Engineer: The target is an ArnR1-like winged helix-turn-helix domain-containing protein from the Asgard group: MLEKEKVIIDVLDIFVSARRGLAFSDIMFQLNDIYQSRGAMMEKSLLEDIMNDLTMQGHLNKFKVGTVDTWKITEEGEDYFYSM

The starting antibody Fv, numbered sequentially along each of its heavy (HC) and light (LC) chains, is: VH: EVQLQESGPSLVKPSQTLSLTCSVTGDSVTTHAWSWIRKFPGNKLEYMGYINSFGSTNYHPSLKSRISITRDTSKNQYYLQLNSVTTEDTATYYCARFIYKYWGQGTSVTVSS VL: DIVLTQSPATLSVTPGDSVSLSCRASQSVRILLHWYQQKSHESPRLLIKYADRLLSGIPSRFSGSGSGTDFTLSINSVETEDFGMYFCQQFINGRSTFGGGTKLEIK

Folding the sequences together gives this model.
């Protein structure tokens, strides 16, 4: 079972490390790699909620690359990550 | 624009509880980590603790036994309670949003008989 | 707890001088070290975050450097509005400490 707060930390870590825009599938792949090695499964609906919340809070910026929804960490998102 | 404003008593007697409020506008108390910081006479700053977007708290170890930070999301406020105060708790108290780009104006609190 | 030791405690300078303020951490804080200015009767003002990232609106005469345990705030050609207190601050694993401060004063 995955706790939302811990998933948020991992999501933010991925974005801070990448330093570029990432699509939903990019995040999902990286989280699945992490959690499958721990015997857990990343729920798509949970990640959708987290990505939406972080965007609404101003921690991620959402934009399109072509037709693909893409997110990138903001300065406030990076500061938030390091506050955790 | 994010604004923070401290409010509360300016005078508290020793052994009482100091209670302060930080009122936040331009942002939600559920979106960041929100801190209390104090400045002693002599210009020394002390981080006291925070409450994060999930309501989880983290306190400076020296204060852990007597500090409480809480929030009221409906009022968009967060609070400091410091129990069993002494004259050494006399300070200017600041609320701030991490990473401390945004600070309140500060409120001066004297602990005296 | 991570102790931040700032030196010197006081710097007396003439406007136009260039200065360096030191902050040493008791254990590594990586780059999670931030610098603040505080003038009398004002709230602290963040100058530099993450050791060397100057905040928007802060004059370019301010710069930061360092990583690990040794950090420096530099002011190239001090101006009269720069006098006041300077604090370093670390924030690692959800906990923070401040240095004792350096007072920059007119000679």
């Amino acid at each position: 079972m995955l706790e939302k707060e811990k998933v948020i930390i991992d999501v933010l870590d991925i974005f801070v490390s990448a330093r570029r825009g990432l699509a939903f599938s990019d995040i999902m792949f990286q989280l699945n790699d992490i959690y499958q090695s721990r015997g857990a499964m990343m729920e798509k609906s949970l990640l959708e909620d987290i990505m939406n919340d972080l965007t609404m809070q101003g921690h991620l910026n959402k934009f399109k690359v072509g037709t693909v929804d893409t997110w990138k960490i903001t300065e406030e998102g990076e500061d938030y990550f390091y506050s955790m | 624009e994010v604004q923070l404003q401290e409010s509360g008593p300016s005078l508290v007697k020793p052994s009482q509880t100091l209670s302060l409020t930080c009122s936040v506008t331009g942002d939600s108390v559920t979106t960041h980590a929100w801190s209390w910081i104090r400045k002693f006479p002599g210009n020394k700053l002390e981080y006291m603790g925070y409450i994060n977007s999930f309501g989880s708290t983290n306190y400076h170890p020296s204060l852990k036994s007597r500090i409480s930070i809480t929030r009221d999301t409906s009022k968009n406020q967060y609070y400091l309670q410091l129990n069993s105060v002494t004259t050494e708790d006399t300070a200017t108290y600041y609320c701030a949003r991490f990473i401390y780009k945004y600070w309140g104006q500060g409120t001066s609190v004297t602990v005296s008989s | 707890d991570i102790v931040l030791t700032q030196s010197p405690a006081t710097l007396s300078v003439t406007p136009g001088d260039s200065v360096s303020l030191s902050c040493r951490a008791s254990q590594s804080v990586r780059i999670l070290l931030h610098w603040y200015q505080q003038k009398s009767h004002e709230s602290p003002r963040l100058l530099i975050k993450y050791a060397d990232r100057l905040l928007s609106g802060i004059p370019s005469r301010f710069s930061g450097s360092g990583s690990g345990t040794d950090f420096t705030l530099s002011i190239n050609s001090v101006e009269t509005e720069d006098f006041g207190m300077y604090f370093c601050q670390q924030f690692i694993n959800g906990r923070s400490t401040f240095g004792g401060g350096t007072k920059l004063e007119i000679k």

Analyst: All structures and binding changes here are computed, and none is confirmed by measurement.

Engineer: What does HC Phe98Gln/LC Tyr50His do?

Analyst: It is predicted to be harmless but no help, so the start remains the baseline. HC Gln98 trades packing against target Asp79, Tyr82 and Ser83 for a hydrogen bond to the Tyr82 backbone. LC His50 bonds to target Tyr82 instead of Asp79 and reaches Val16. The pose shifts, and new contacts with target Ser83 and Met84 may offset lost bonds to Glu5, His59 and Glu76.

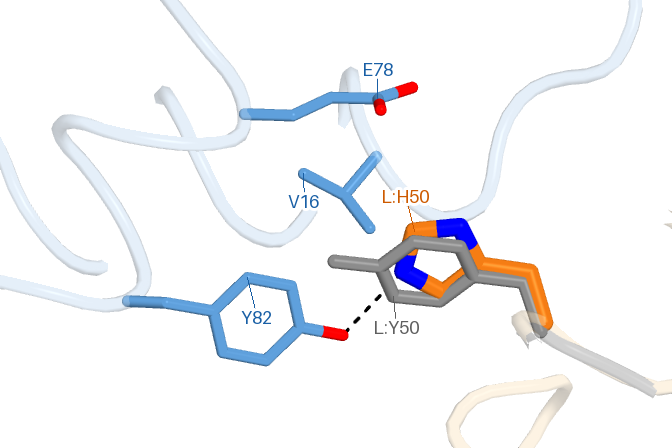
LC Tyr50His, with the old binder overlaid on the new pose, shows the old side chain in gray, the new in orange and target Val16, Glu78 and Tyr82 in blue. Dashes in these pictures mark polar contacts in a single prediction; only those that persist from model to model count as bonds in the text.

Engineer: And HC Phe98Asp/LC Gly94Arg?

Analyst: This mutant outperforms in silico and becomes the baseline. LC Gly94 only grazes the target's C-terminus, whereas arginine lies against Met84 and hydrogen-bonds to its backbone. HC Asp98 retains only the phenylalanine's contact with target Ser83. Arginine's reach is a plausible source of the gain, though neither substitution is isolated.

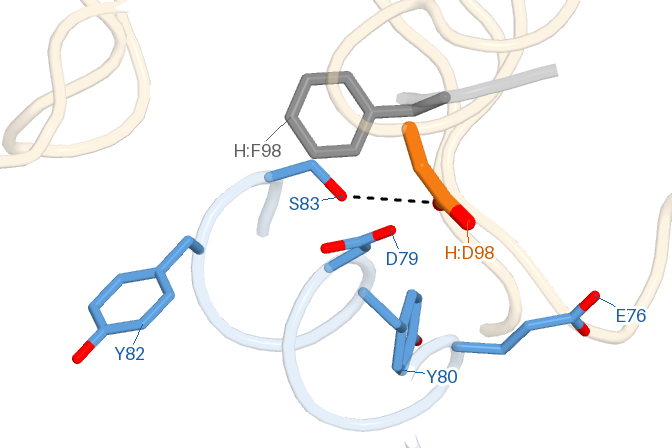
HC Phe98Asp is shown with target Asp79, Tyr82 and Ser83.

Engineer: How about HC Ala33Leu/HC Arg97Ile?

Analyst: It is predicted to impair binding severely, and no reliable pose emerges. In the baseline, HC Ala33 rests against target Ser83, and HC Arg97 forms a salt bridge with Glu76. Leucine may crowd a tight space, and isoleucine cannot replace the charge.

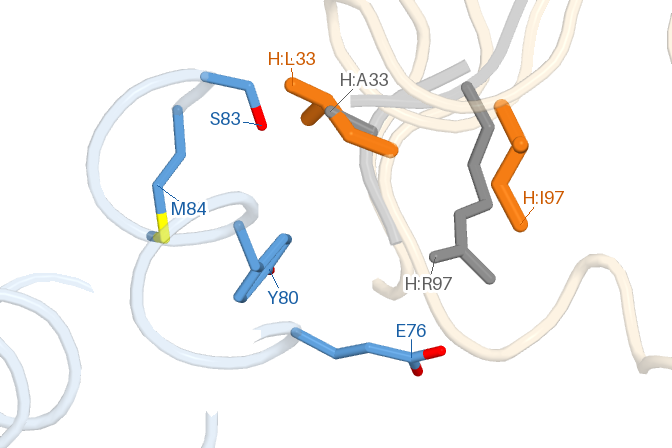
HC Ala33Leu/HC Arg97Ile is overlaid on the earlier pose beside target Glu76, Tyr80 and Ser83.

Engineer: What happens with HC Ile99Asn/LC Phe91Ile?

Analyst: That underperforms in silico. HC Asn99 still touches target Asp79, while LC Ile91 meets Tyr82 instead of Ser83. HC Ala33 also loses target Ser83, so looser packing around that serine may be the cost.

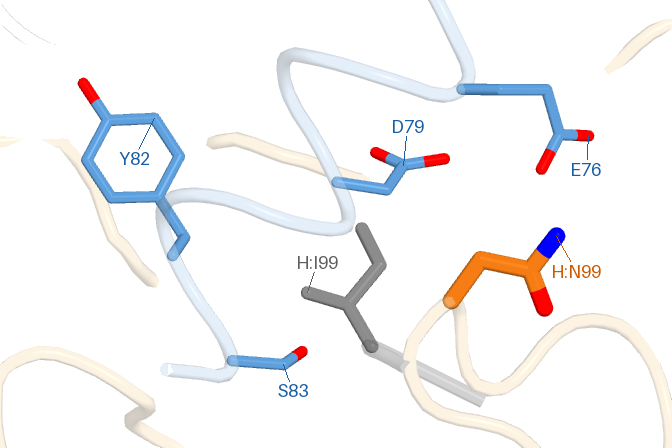
HC Ile99Asn appears with target Asp79, Tyr82 and Ser83.

Engineer: And HC Thr30Tyr/HC Ala33Glu?

Analyst: This CDR-H1 pair is predicted to be very harmful, leaving no dependable pose. HC Thr30 only brushes target Gln57, while HC Ala33 sits against Ser83. Enlarging that alanine again accompanies a large loss, which suggests limited room, although the tyrosine could contribute.

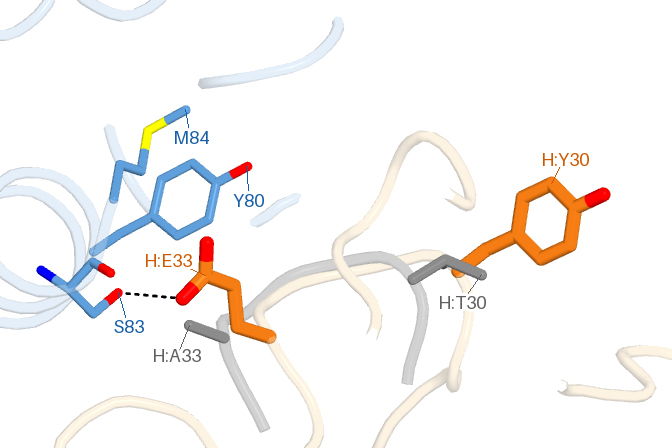
HC Thr30Tyr/HC Ala33Glu is drawn with target Tyr80, Ser83 and Met84.

Engineer: What about HC His32Ile/LC Lys49His?

Analyst: It underperforms badly in silico, and its placement is uncertain. In the baseline, HC His32 leans on target His59, and the framework residue LC Lys49 forms salt bridges with Glu75 and Asp79. Histidine is shorter than lysine and mostly neutral, so it probably serves that acidic patch poorly.

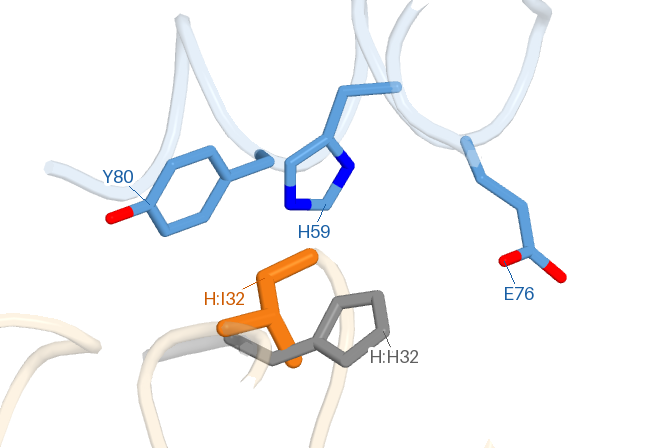
HC His32Ile is overlaid on the earlier pose near target His59, Glu76 and Tyr80.

Engineer: How does HC Ser56Pro/HC Arg97Ile fare?

Analyst: It is predicted to impair binding sharply, with no trustworthy pose. Proline lacks the hydroxyl with which HC Ser56 bonds to target Glu5, and isoleucine again removes the salt bridge to Glu76. Two large losses implicate HC Arg97, though each involves a second substitution.

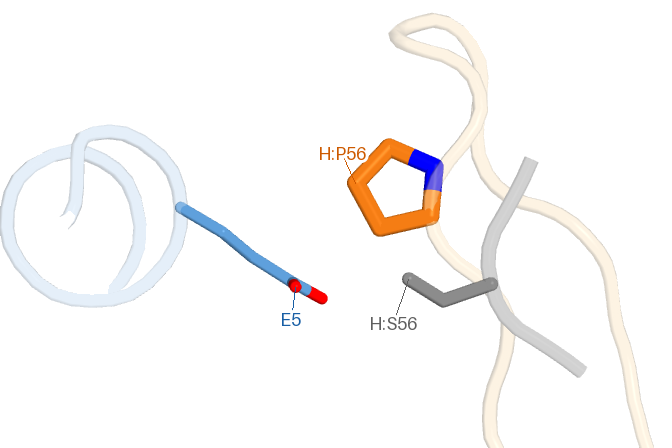
HC Ser56Pro is shown beside target Glu5.

Engineer: And HC Thr31Ile/HC Phe54Leu?

Analyst: These are predicted to improve binding, and both join the baseline. HC Ile31 stays against target Gln57 but loses the backbone hydrogen bond to His59. HC Leu54 covers target Glu5 and Ile8, as phenylalanine does. Elsewhere, bonds to the target's Met84 backbone disappear. Aliphatic side chains may fit better here, but the contacts do not explain the gain.

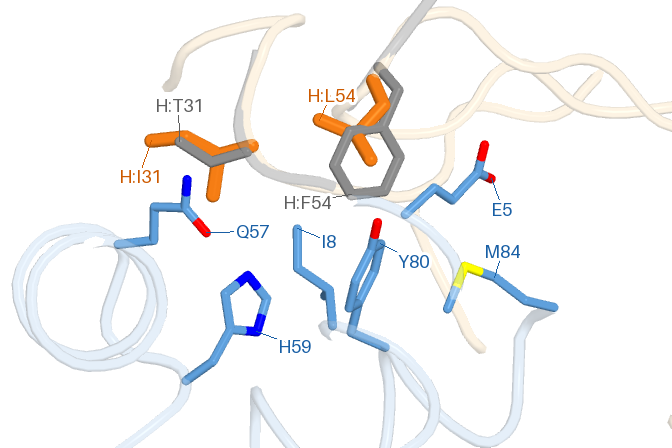
HC Thr31Ile/HC Phe54Leu appears with target Glu5, Ile8, Gln57 and His59.

Engineer: What does HC Ile31Thr/HC Asp98Glu do?

Analyst: The mutant underperforms by a wide margin in silico. HC Thr31 regains its backbone bond to target His59. HC Asp98 now lies against target Asp79 and Tyr80, whereas glutamate keeps Tyr80 and bonds to Ser83. Other binder residues lose packing against target Tyr80, Tyr82 and Met84, which may outweigh the added hydrogen bonds.

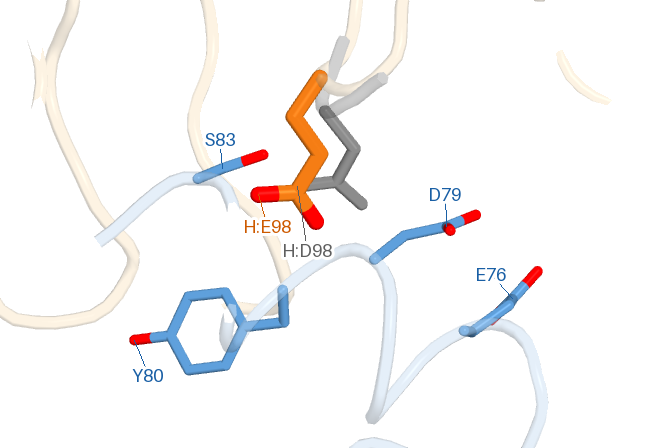
HC Asp98Glu is drawn with target Asp79, Tyr80 and Ser83.

Engineer: And HC Asn52Gly/HC Asp98Glu?

Analyst: That is predicted to be harmful. Glycine gives up the hydrogen bond from HC Asn52 to target Glu5. HC Glu98 still touches target Tyr80 but brings its negative charge close to Asp79. Both mutants carrying this glutamate lose ground, suggesting that the longer acid fits poorly.

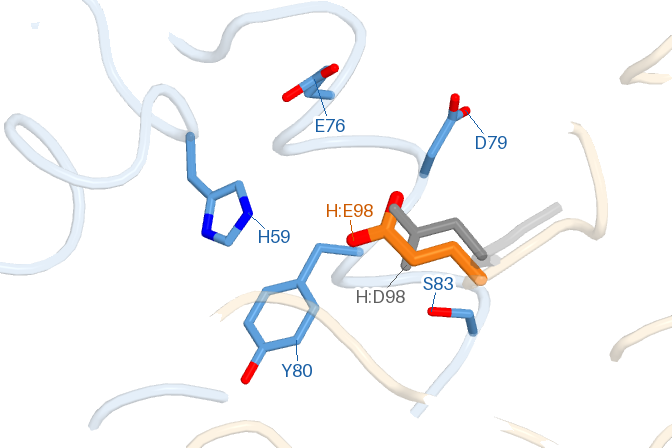
HC Asp98Glu appears among target His59, Glu76, Asp79 and Tyr80.

Engineer: How about HC His32Asn/HC Asp98Pro?

Analyst: It is predicted to impair binding greatly. Both side chains at HC 32 only skim the target. HC Pro98 meets target Ser83 instead of Asp79 and Tyr80, while neighbouring HC Ile99 loses its Tyr82 packing and its backbone bond to Ser83. Proline's rigid ring may distort CDR-H3.

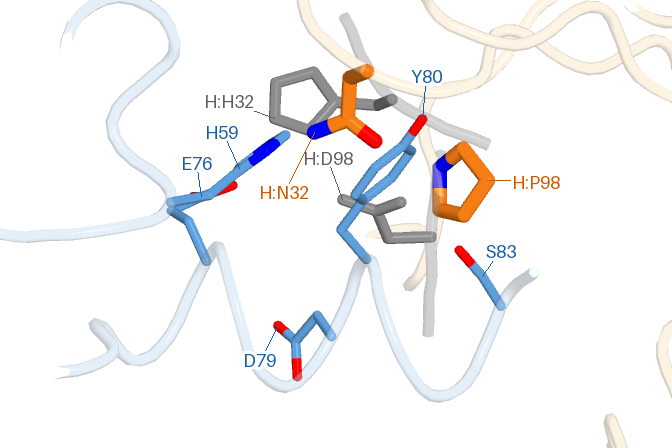
HC His32Asn/HC Asp98Pro is shown with target His59, Asp79, Tyr80 and Ser83.

Engineer: What happens with LC Leu32Gln/LC Tyr50Arg?

Analyst: It underperforms the baseline in silico. Both positions still touch target Tyr82, and LC Arg50 replaces tyrosine's hydrogen bond to Asp79 with salt bridges to Glu78 and Asp79. HC Ile99 loses its backbone bond to target Ser83. The new charge pairs may not repay that loss and the more polar surroundings of the Tyr82 ring.

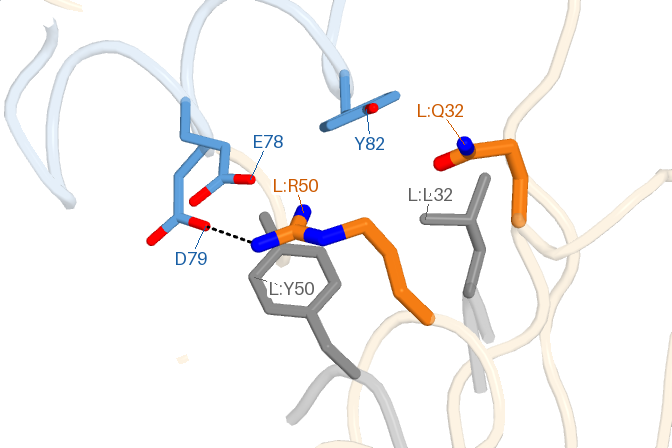
LC Leu32Gln/LC Tyr50Arg is drawn beside target Glu78, Asp79 and Tyr82.

Engineer: And HC Leu54Gln/LC Phe91Asn?

Analyst: The pair is predicted to be helpful and becomes the baseline. HC Gln54 keeps leucine's contacts with target Glu5 and Ile8. LC Asn91 exchanges packing against target Ser83 for a hydrogen bond to the Tyr82 backbone, while HC Ala33 and HC Tyr50 gain contact with Ser83. The small amide may let the end of this helix settle closer, though its effect is not isolated.

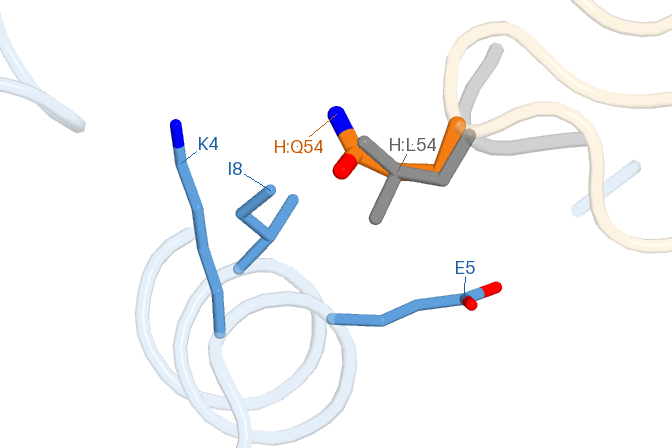
HC Leu54Gln appears with target Lys4, Glu5 and Ile8.

Engineer: What about HC Tyr50Leu/HC Gln54Leu/LC Leu32Ile?

Analyst: It outperforms in silico, so all three carry forward. HC Leu54 still covers target Glu5 and Ile8, and LC Ile32 still meets Tyr82. HC Leu50 hardly reaches target Ser83 and Met84, giving up tyrosine's packing and its bond to the Met84 backbone. These contacts leave the improvement unexplained.

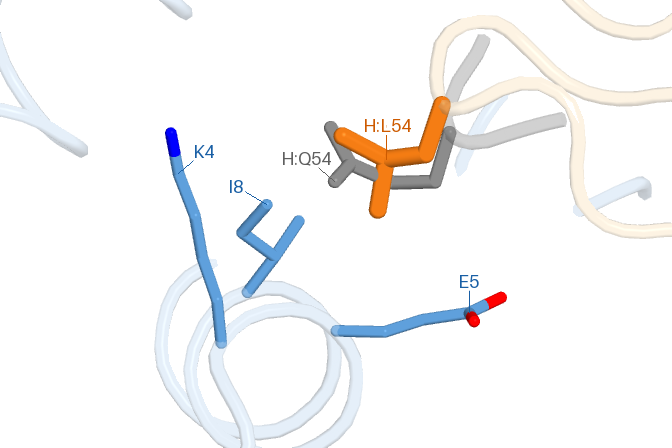
HC Gln54Leu is shown with target Lys4, Glu5 and Ile8.

Engineer: And HC Ala33Asp/LC Arg94Leu?

Analyst: This is predicted to be highly harmful, with no credible pose. In the baseline, HC Ala33 fits against target Tyr80 and Ser83, where a charge may be costly to bury. LC Arg94 lies along target Phe81, Ser83 and Met84 and bonds to the Phe81 backbone, which a leucine side chain cannot do. Either substitution could be responsible.

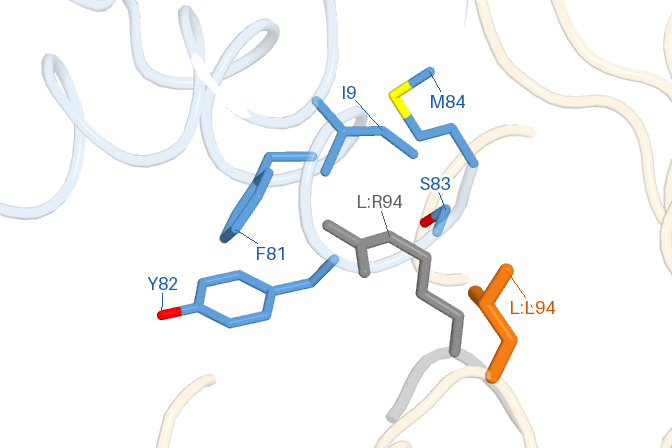
LC Arg94Leu is overlaid on the earlier pose near target Phe81, Ser83 and Met84.

Engineer: Which design is best overall?

Analyst: The one carrying HC Thr31Ile/Tyr50Leu/Phe54Leu/Phe98Asp and LC Leu32Ile/Phe91Asn/Gly94Arg. It far outperforms the start in silico and has a confidently modelled interface: VH: EVQLQESGPSLVKPSQTLSLTCSVTGDSVTIHAWSWIRKFPGNKLEYMGLINSLGSTNYHPSLKSRISITRDTSKNQYYLQLNSVTTEDTATYYCARDIYKYWGQGTSVTVSS VL: DIVLTQSPATLSVTPGDSVSLSCRASQSVRIILHWYQQKSHESPRLLIKYADRLLSGIPSRFSGSGSGTDFTLSINSVETEDFGMYFCQQNINRRSTFGGGTKLEIK

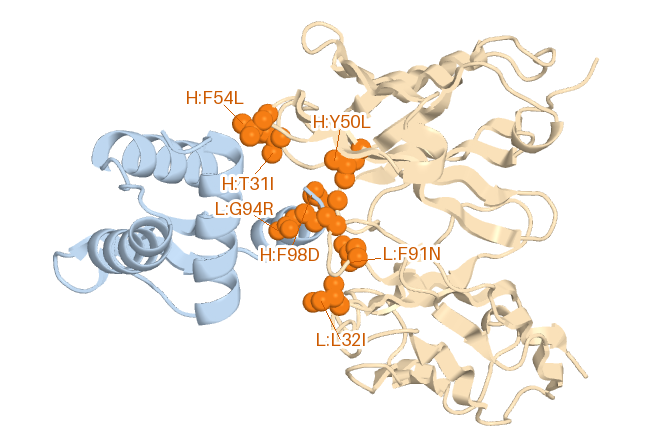
The final complex shows the target in pale blue, the binder in pale orange and side chains that differ from the start as orange spheres.

Engineer: What does this target want from a binder?

Analyst: The predictions favor positive charges facing its acidic helix: HC Arg97 at target Glu76, LC Lys49 at Glu75 and Asp79, and LC Arg53 at Glu78. They favor nonpolar or aromatic cover for target Tyr82, supplied by LC Ile32 and LC Tyr50, with HC Ile99 against Asp79. The target's backbone at Phe81 and Tyr82 suits hydrogen-bond donors such as LC Arg94 and LC Asn91.

Elsewhere, the favored design has polar HC Asn52 and HC Ser56 bonding to target Glu5, and HC Ser53 bonding to Tyr80. Aliphatic HC Leu54 and HC Ile31 rest against target Ile8 and Gln57, respectively.

The predictions argue against enlarging or charging HC Ala33, placing glutamate or proline at HC 98, and removing the salt bridges of HC Arg97 or LC Lys49. Extra polar contacts do not guarantee better predicted binding. Because every mutant combines substitutions, each of these single-position preferences remains an inference.